# Enamine deaminase RidA and an 85-residue minibinder: residue replacements at the interface

The target is enamine deaminase RidA from Pseudomonadota, a member of the YjgF/YER057c/UK114 family.

Target sequence: MNHAVSAADRRLDALVAGEPELQPSGRYSSFFQIGDCWVSSGVVGRQGGAIIAGPLRSEEDVPIGERAAAAAVLLILRAAQKALGTLDRVDRVVTLQGFISSTADFRDHVRVMDAASACLQDVLPQSPLPARTAVGVASLPGGGAVEVIMVLATRDIPD

Starting binder sequence: SSSLDLSKIKNPALLAAVISVLTIFAAWKANGGKKVPFKMELPEDALSKEDEEKIKKFFEENYGVRLKNPDFKKGTFEFEDLNDS

Here is the predicted structure of the unmutated complex.
Amino acid sequence: MNHAVSAADRRLDALVAGEPELQPSGRYSSFFQIGDCWVSSGVVGRQGGAIIAGPLRSEEDVPIGERAAAAAVLLILRAAQKALGTLDRVDRVVTLQGFISSTADFRDHVRVMDAASACLQDVLPQSPLPARTAVGVASLPGGGAVEVIMVLATRDIPD
Amino acid sequence: SSSLDLSKIKNPALLAAVISVLTIFAAWKANGGKKVPFKMELPEDALSKEDEEKIKKFFEENYGVRLKNPDFKKGTFEFEDLNDS
Repeated sequence: MNHAVSAADRRLDALVAGEPELQPSGRYSSFFQIGDCWVSSGVVGRQGGAIIAGPLRSEEDVPIGERAAAAAVLLILRAAQKALGTLDRVDRVVTLQGFISSTADFRDHVRVMDAASACLQDVLPQSPLPARTAVGVASLPGGGAVEVIMVLATRDIPD
Repeated sequence: SSSLDLSKIKNPALLAAVISVLTIFAAWKANGGKKVPFKMELPEDALSKEDEEKIKKFFEENYGVRLKNPDFKKGTFEFEDLNDS
């Protein structure tokens, strides 16, 4: 609390070191604040600025989905950090919603989202596990493998 | 009436459940009203029976869809469009 950078901020910064931020407009909000909740836009998982491509076709594609899901969570948390000033303003993660571009034969949506959950726990270990949704879709923007939306409950930080 | 007003939800678990069902509904609509694969996982014992009824009524009243055979503990249900015969 008295430190310039919270433990959550340090954990996020370490996990994203060397990764570019979302392609910045800088002029457009990637979130809505509704009461005490911060609601992200949909974020497609990227690595090195490039979309991690789907669709996921079989169990052998699960690692691709896992990378995309984790990457999307990290991008959302960076956007939250920027919007809120510090992740110490995050009280808890309320929802973790995943859209997984997948073919009819793909069965492992939950394994993909487990990687997103693990990533959340790495950054915000004190947050209770959120409500989570994993849903299969035919396609995502840019041919992406996984898109994530998160809702965070926020709190005020005394000056 | 017992209509659910999203702007007035103070219970985080109820809000999370409504958002989760809305997410699946959006995917279902985008798939032409055909079944989509999903898994919904709510915190254990997050919803009262009254909460579950509010969610069901919300979708019927606001979107004209019924949640068929809902089991919020297992996170399973199907949508039925009330405007289709």

The structures below and every effect on binding are computed by a structure prediction model that judges the interface; none is measured.

1. Pro12 sits in the binder's first helix and makes only slight contact with the target's Val94. How does P12Y change predicted binding? The mutant is more likely to bind, by the model, and becomes the incumbent. Tyr12 gains a hydrogen bond to the target's Asp36 and lies against Cys37, Arg92, Val94 and Ala153. A likely reason is that a large aromatic ring with a polar hydroxyl can use both the greasy and the polar parts of this patch, where proline is too small to reach them.

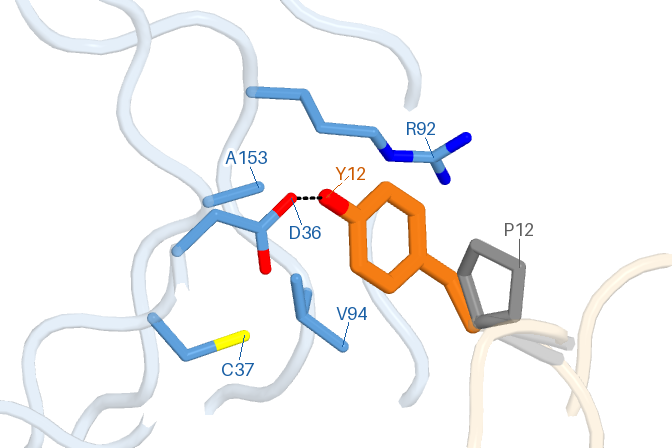
Close-up of P12Y, with the old side chain in gray, the new one in orange and the target's Asp36, Cys37, Arg92, Val94 and Ala153 in blue. Only one of the repeated predictions is pictured each time, with dashes for its possible hydrogen bonds; the text counts only contacts that most of the models share.

2. Val21 is also in the first helix, but has no steady contact with the target. What follows from V21I, which adds one carbon to an already greasy side chain? Predicted binding is essentially unchanged, and the incumbent stays. Ile21 has no steady target contact either. The result fits a small, conservative change at a position away from the interface.

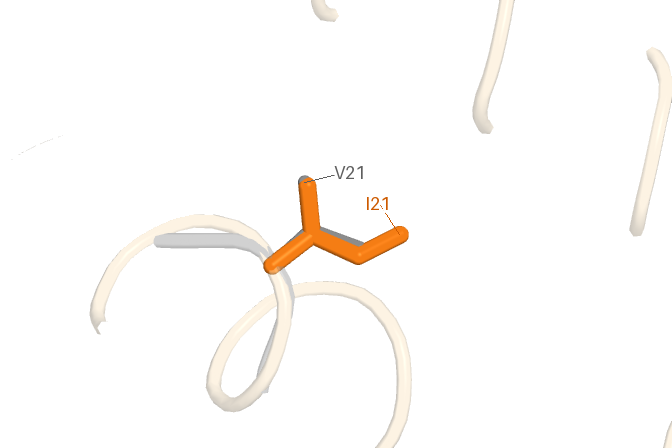
Close-up of V21I, with no target residue near enough to be drawn.

3. Asn83 lies in a loop near the binder's C-terminal end, with no steady target contact. Does the negative charge brought by N83D matter? By the model, the mutant is about as likely to bind as the incumbent, which is kept. Asp83 touches nothing on the target steadily, so the new charge probably has no close partner there, good or bad.

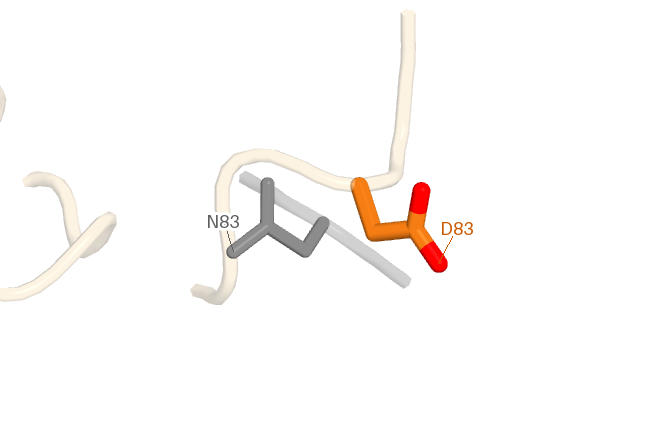
Close-up of N83D, with no target residue near enough to be drawn.

4. Glu41 is in the binder's first strand. Its backbone hydrogen-bonds with the backbone of the target's Arg132, and its side chain forms a salt bridge with the same arginine. What does E41D do, keeping the charge on a shorter side chain? Predicted binding holds level, so the incumbent is unchanged. Asp41 keeps both the backbone pairing and the salt bridge, which suggests that the negative charge counts for more here than the exact length of the side chain.

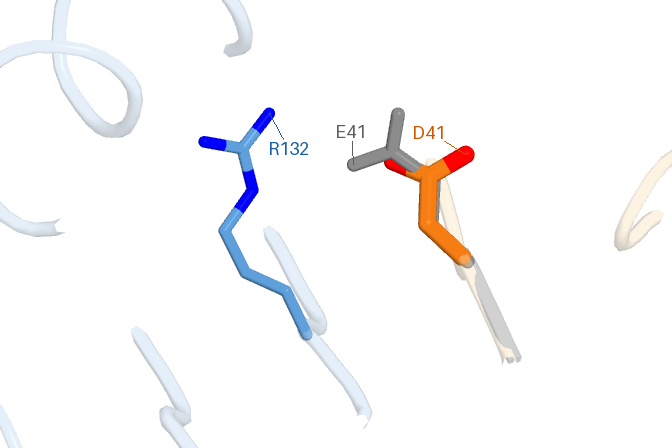
Close-up of E41D beside the target's Arg132.

5. Ser20, in the first helix, hydrogen-bonds to the target's Thr133. S20T keeps a hydroxyl and adds a methyl group; what is the effect? Predicted binding is weaker, and the incumbent stands. Thr20 no longer makes the hydrogen bond and rests against Ala131 instead. Contacts also disappear at other binder positions: Tyr12 with Val94, and both Ala27 and Val36 with Val135. Since the hydroxyl is still present, the added bulk is the likelier cause.

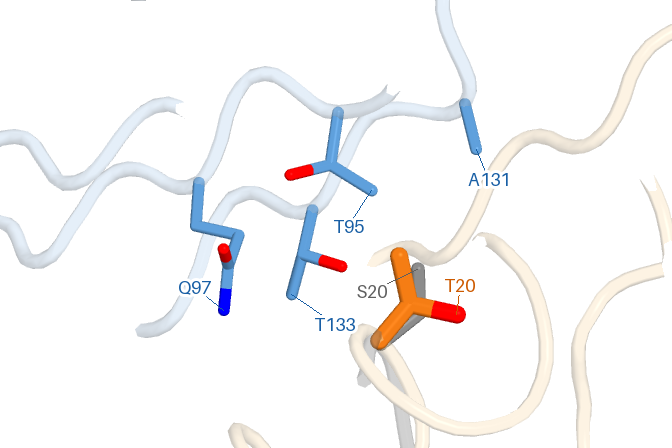
Close-up of S20T near the target's Thr95, Gln97, Ala131 and Thr133.

6. Return to Glu41, with its backbone pairing and its salt bridge to the target's Arg132. What if E41L puts a greasy, uncharged side chain there? The mutant is less likely to bind, by the model, and is not carried forward. Leu41 keeps the backbone hydrogen bond with Arg132 but loses the salt bridge. Leucine has no charge to offer the arginine, which probably explains the drop, and this agrees with aspartate having held level.

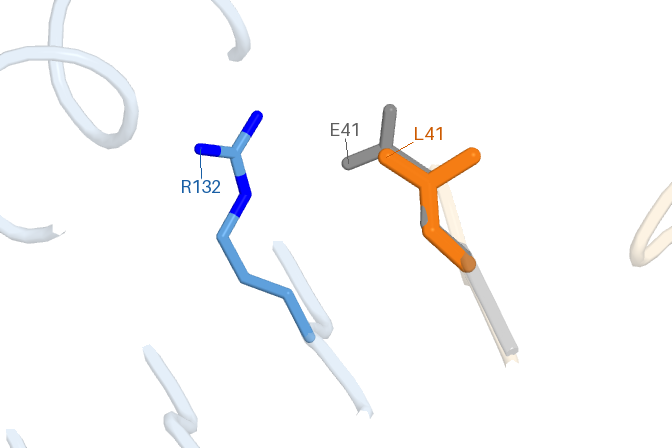
Close-up of E41L beside the target's Arg132.

7. Three replacements now come together: A16L, E41K and L42Q. In the incumbent, Ala16 in the first helix makes slight contact with the target's Val94, Thr95 and Ala131; Glu41 has its salt bridge and backbone pairing with Arg132; and Leu42, in the loop after the strand, grazes Ala131. How does the trio fare? Predicted binding is much weaker, and the incumbent remains. The model cannot place this mutant on the target with confidence, so no new contacts can be read. E41K sets a positive charge where Arg132 is also positive, a plausible source of repulsion, but the three effects cannot be separated here.

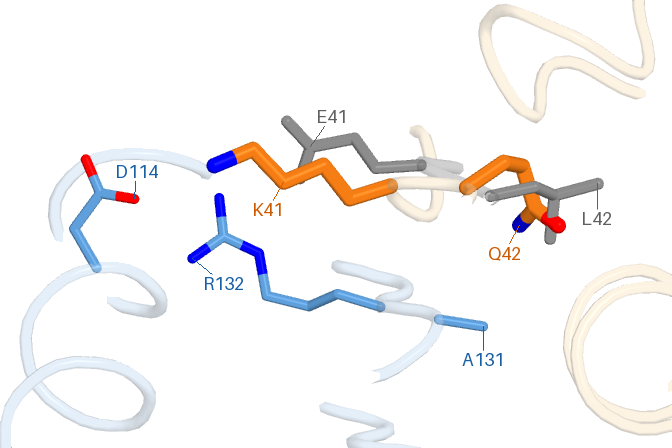
Close-up of E41K and L42Q, with the mutant laid onto the earlier design's pose, near the target's Asp114, Ala131 and Arg132.

8. What of A16T, K39N and E41Q together? Ala16 and Glu41 have the contacts just described. Lys39, in the first strand, lies against the target's Val110 and pairs through its backbone with Ala134. This mutant is far less likely to bind, by the model, and the incumbent is kept. Thr16 sits more firmly against Val94, Thr95 and Ala131, and Asn39 keeps both of its predecessor's contacts. Gln41 retains the backbone pairing but not the salt bridge, and Ile19 loses its contact with Thr95. Losing the charge at 41 probably contributes, though the size of the fall cannot be pinned on any one replacement.

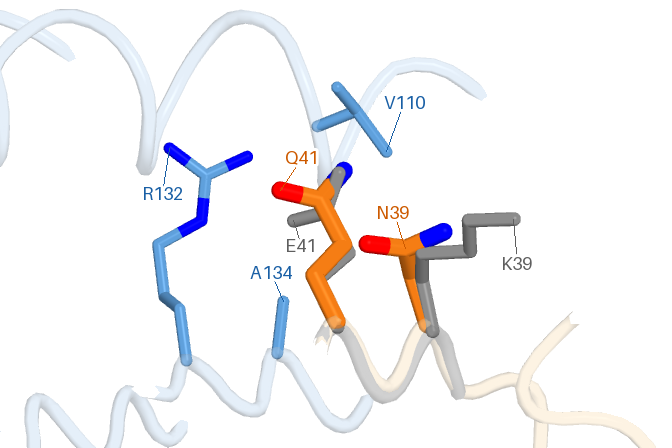
Close-up of K39N and E41Q near the target's Val110, Arg132 and Ala134.

9. Consider S20W, K39I and M40Q in one mutant. Ser20 supplies the hydrogen bond to the target's Thr133, Lys39 has its contacts with Val110 and Ala134, and Met40, also in the first strand, lightly meets Arg132 and Thr133. Where does this leave predicted binding? It is much weaker, so the incumbent stays. No trustworthy placement on the target emerges, and therefore no new contacts. Tryptophan is far larger than serine and may not fit at position 20, but the other two replacements could share the blame.

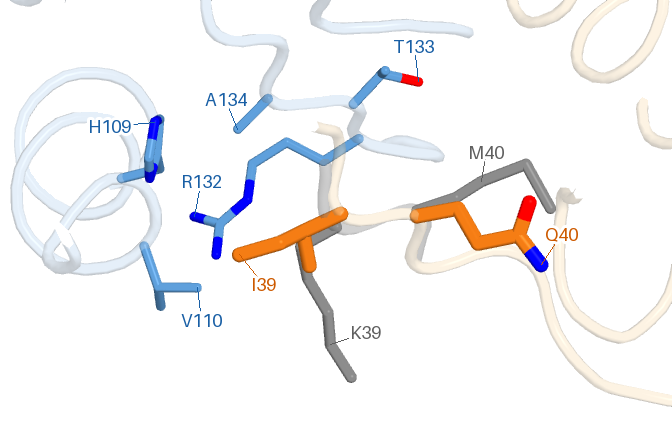
Close-up of K39I and M40Q near the target's His109, Val110, Arg132, Thr133 and Ala134.

10. What happens when side chains are trimmed instead, by S20G, M40S and E41G? The old residues provide a hydrogen bond to the target's Thr133, slight contact with Arg132 and Thr133, and the salt bridge and backbone pairing with Arg132, respectively. By the model, the mutant is far less likely to bind, and the incumbent is unchanged. Its position on the target is too uncertain to read. Glycine has no side chain for either a hydrogen bond or a salt bridge, a likely part of the cause, although the shares of the three remain unknown.

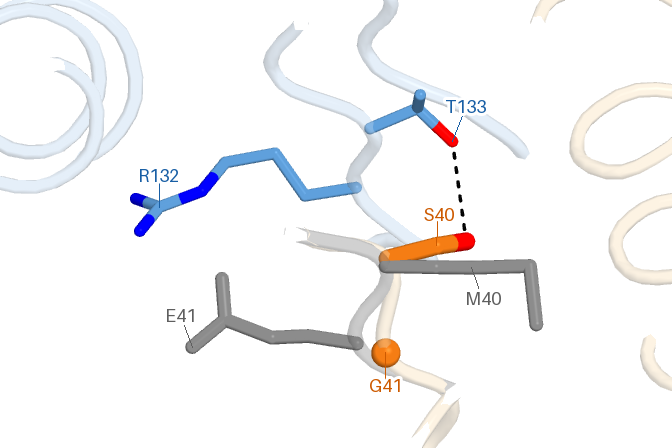
Close-up of E41G and M40S near the target's Arg132 and Thr133.

11. Ala27 in the first helix and Phe38 in the first strand both lie against the target's Val135, while Leu42 grazes Ala131. What do A27V, F38L and L42A do as a set? Predicted binding falls a long way, and the incumbent holds its place. The mutant has no reliable pose, so its contacts are unknown. All three new residues are still greasy, so a change of polarity is not the explanation; altered size and the loss of the aromatic ring are possible ones, not separable here.

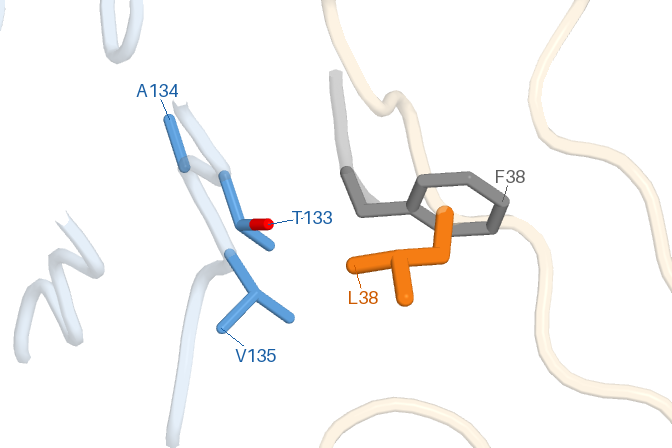
Close-up of F38L near the target's Thr133, Ala134 and Val135.

12. Lys39 touches the target's Val110 and pairs through its backbone with Ala134. Can K39Y, a broad aromatic in its place, do as well? Predicted binding is weaker, and the incumbent stays. Yet Tyr39 touches more of the target: His109, Val110, Met113 and Ala134, with the backbone pairing intact. Neighboring Pro37 loses its contact with His109, but the contacts as a whole do not explain the result.

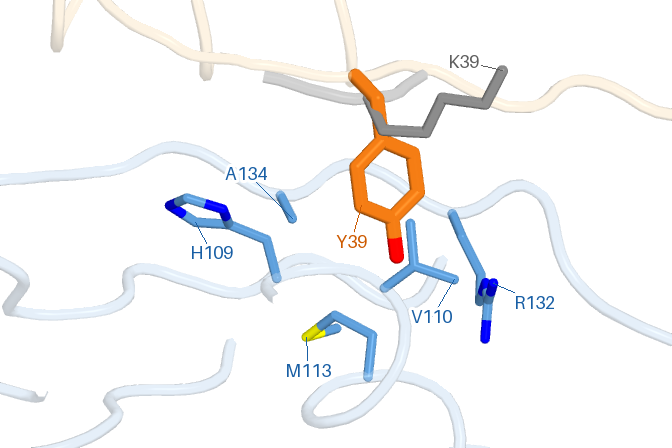
Close-up of K39Y near the target's His109, Val110, Met113, Arg132 and Ala134.

13. Ala16 meets the target's Val94, Thr95 and Ala131 only lightly. What does A16L do on its own? This mutant is far less likely to bind, by the model, and the incumbent is retained. The model finds no dependable placement for it. Leucine is greasy like alanine but much larger, so lack of room beside the target is the probable reason. This replacement alone is enough for a large loss, so it may also weigh heavily in the earlier trio that contained it.

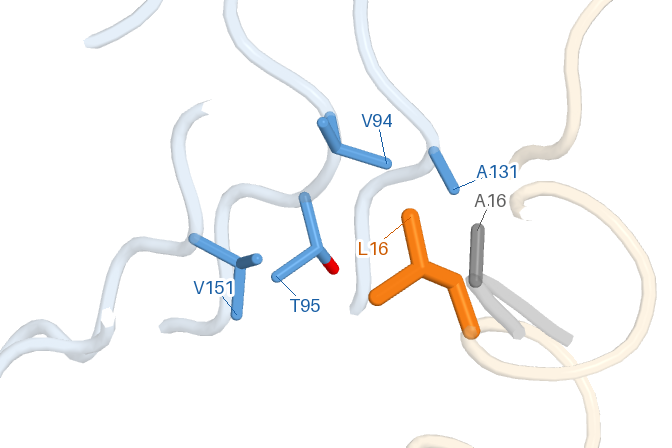
Close-up of A16L near the target's Val94, Thr95, Ala131 and Val151.

14. How do three replacements away from the interface behave together: N11S and F25Y in the first helix, and Y63K in the second? None of the old residues has a steady target contact. Predicted binding is stronger, and this mutant becomes the incumbent. Ser11, Tyr25 and Lys63 make no steady target contact either, so the contacts do not explain the gain, nor can it be divided among the three.

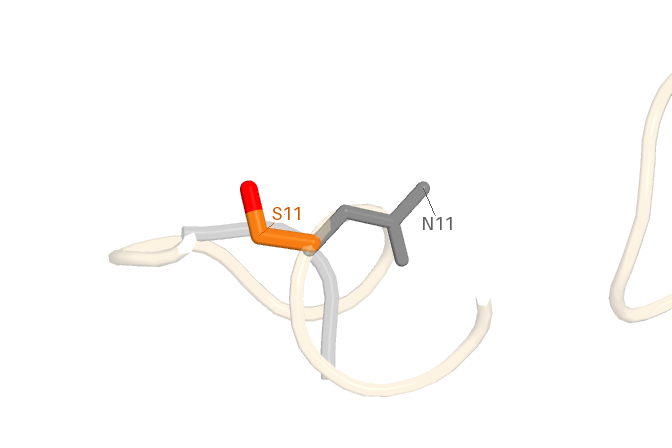
Close-up of N11S, with no target residue near enough to be drawn.

15. In the new incumbent, Tyr12 hydrogen-bonds to the target's Asp36 and also lies against Asp36, Cys37, Arg92, Val94 and Ala153. What does Y12P do, bringing back the starting design's proline? The mutant is less likely to bind, by the model, and the incumbent stays. Pro12 keeps contact only with Arg92. Proline lacks both the ring and the hydroxyl, which probably accounts for the loss and mirrors the effect of P12Y.

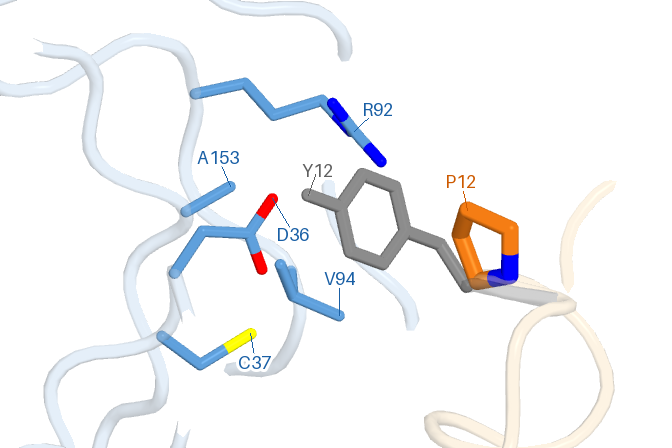
Close-up of Y12P near the target's Asp36, Cys37, Arg92, Val94 and Ala153.

16. Last come I19Q, A27V and F38I. Ile19, in the first helix, lies against the target's Thr95 and Gln97, while Ala27 and Phe38 both meet Val135. What is their joint effect? Predicted binding is much weaker, and the incumbent is kept. Again the pose is too uncertain to give contacts. I19Q puts a polar side chain where a greasy one sat, which may hurt, but the other two replacements prevent a firm assignment.

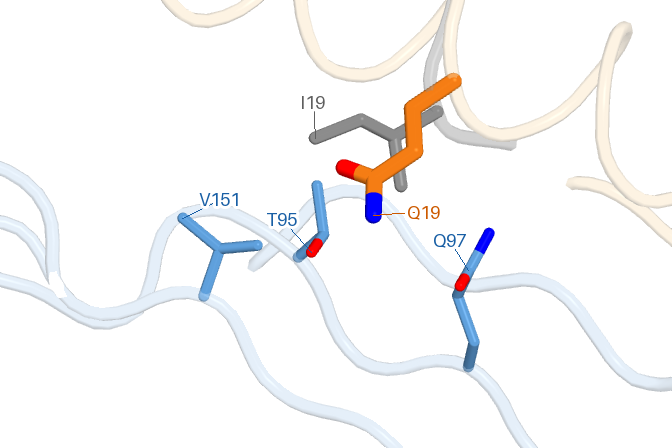
Close-up of I19Q near the target's Thr95, Gln97 and Val151.

The overall best design carries P12Y, N11S, F25Y and Y63K, and by the model it is far more likely to bind than the starting design.

Final binder sequence: SSSLDLSKIKSYALLAAVISVLTIYAAWKANGGKKVPFKMELPEDALSKEDEEKIKKFFEENKGVRLKNPDFKKGTFEFEDLNDS

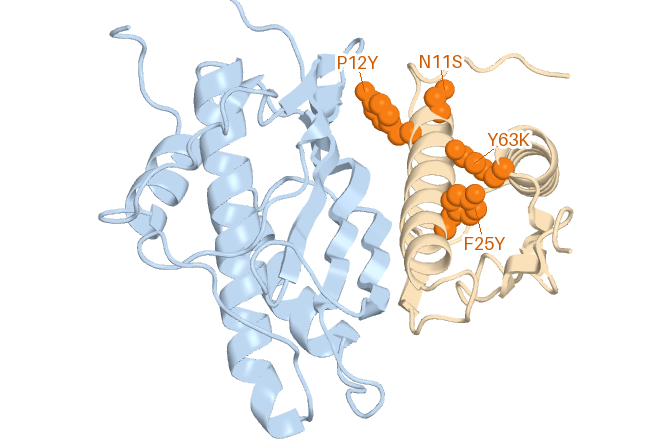
The whole final complex, with the target in pale blue, the binder in pale orange and the side chains that differ from the start as orange spheres.

What does this target want from a binder? The predictions favor a helix and a strand lying side by side on it. On the helix, position 12 favors a tyrosine that reaches Asp36, Cys37, Arg92, Val94 and Ala153; proline does worse in both comparisons. Position 16 favors a small residue: leucine alone is very costly, while threonine is tested only in company. Position 20 favors serine, hydrogen-bonded to Thr133, over threonine; glycine and tryptophan appear only in failed combinations.

On the strand, position 41 favors a negative charge facing Arg132. Glutamate and aspartate serve equally, leucine is worse, and glutamine, lysine and glycine all occur in mutants that fall far. Position 39 favors lysine over tyrosine, for reasons the contacts leave open.

Around Val135, keeping Ala27 and Phe38 is the cautious choice, as is keeping Ile19 against Thr95 and Gln97, though their replacements were never tried singly. Thr23, which hydrogen-bonds to Gln97, and Ile24, which lies against Thr133, were not varied at all. Finally, residues that never touch the target can still matter: the gain from positions 11, 25 and 63 belongs to the set, and its cause is unknown.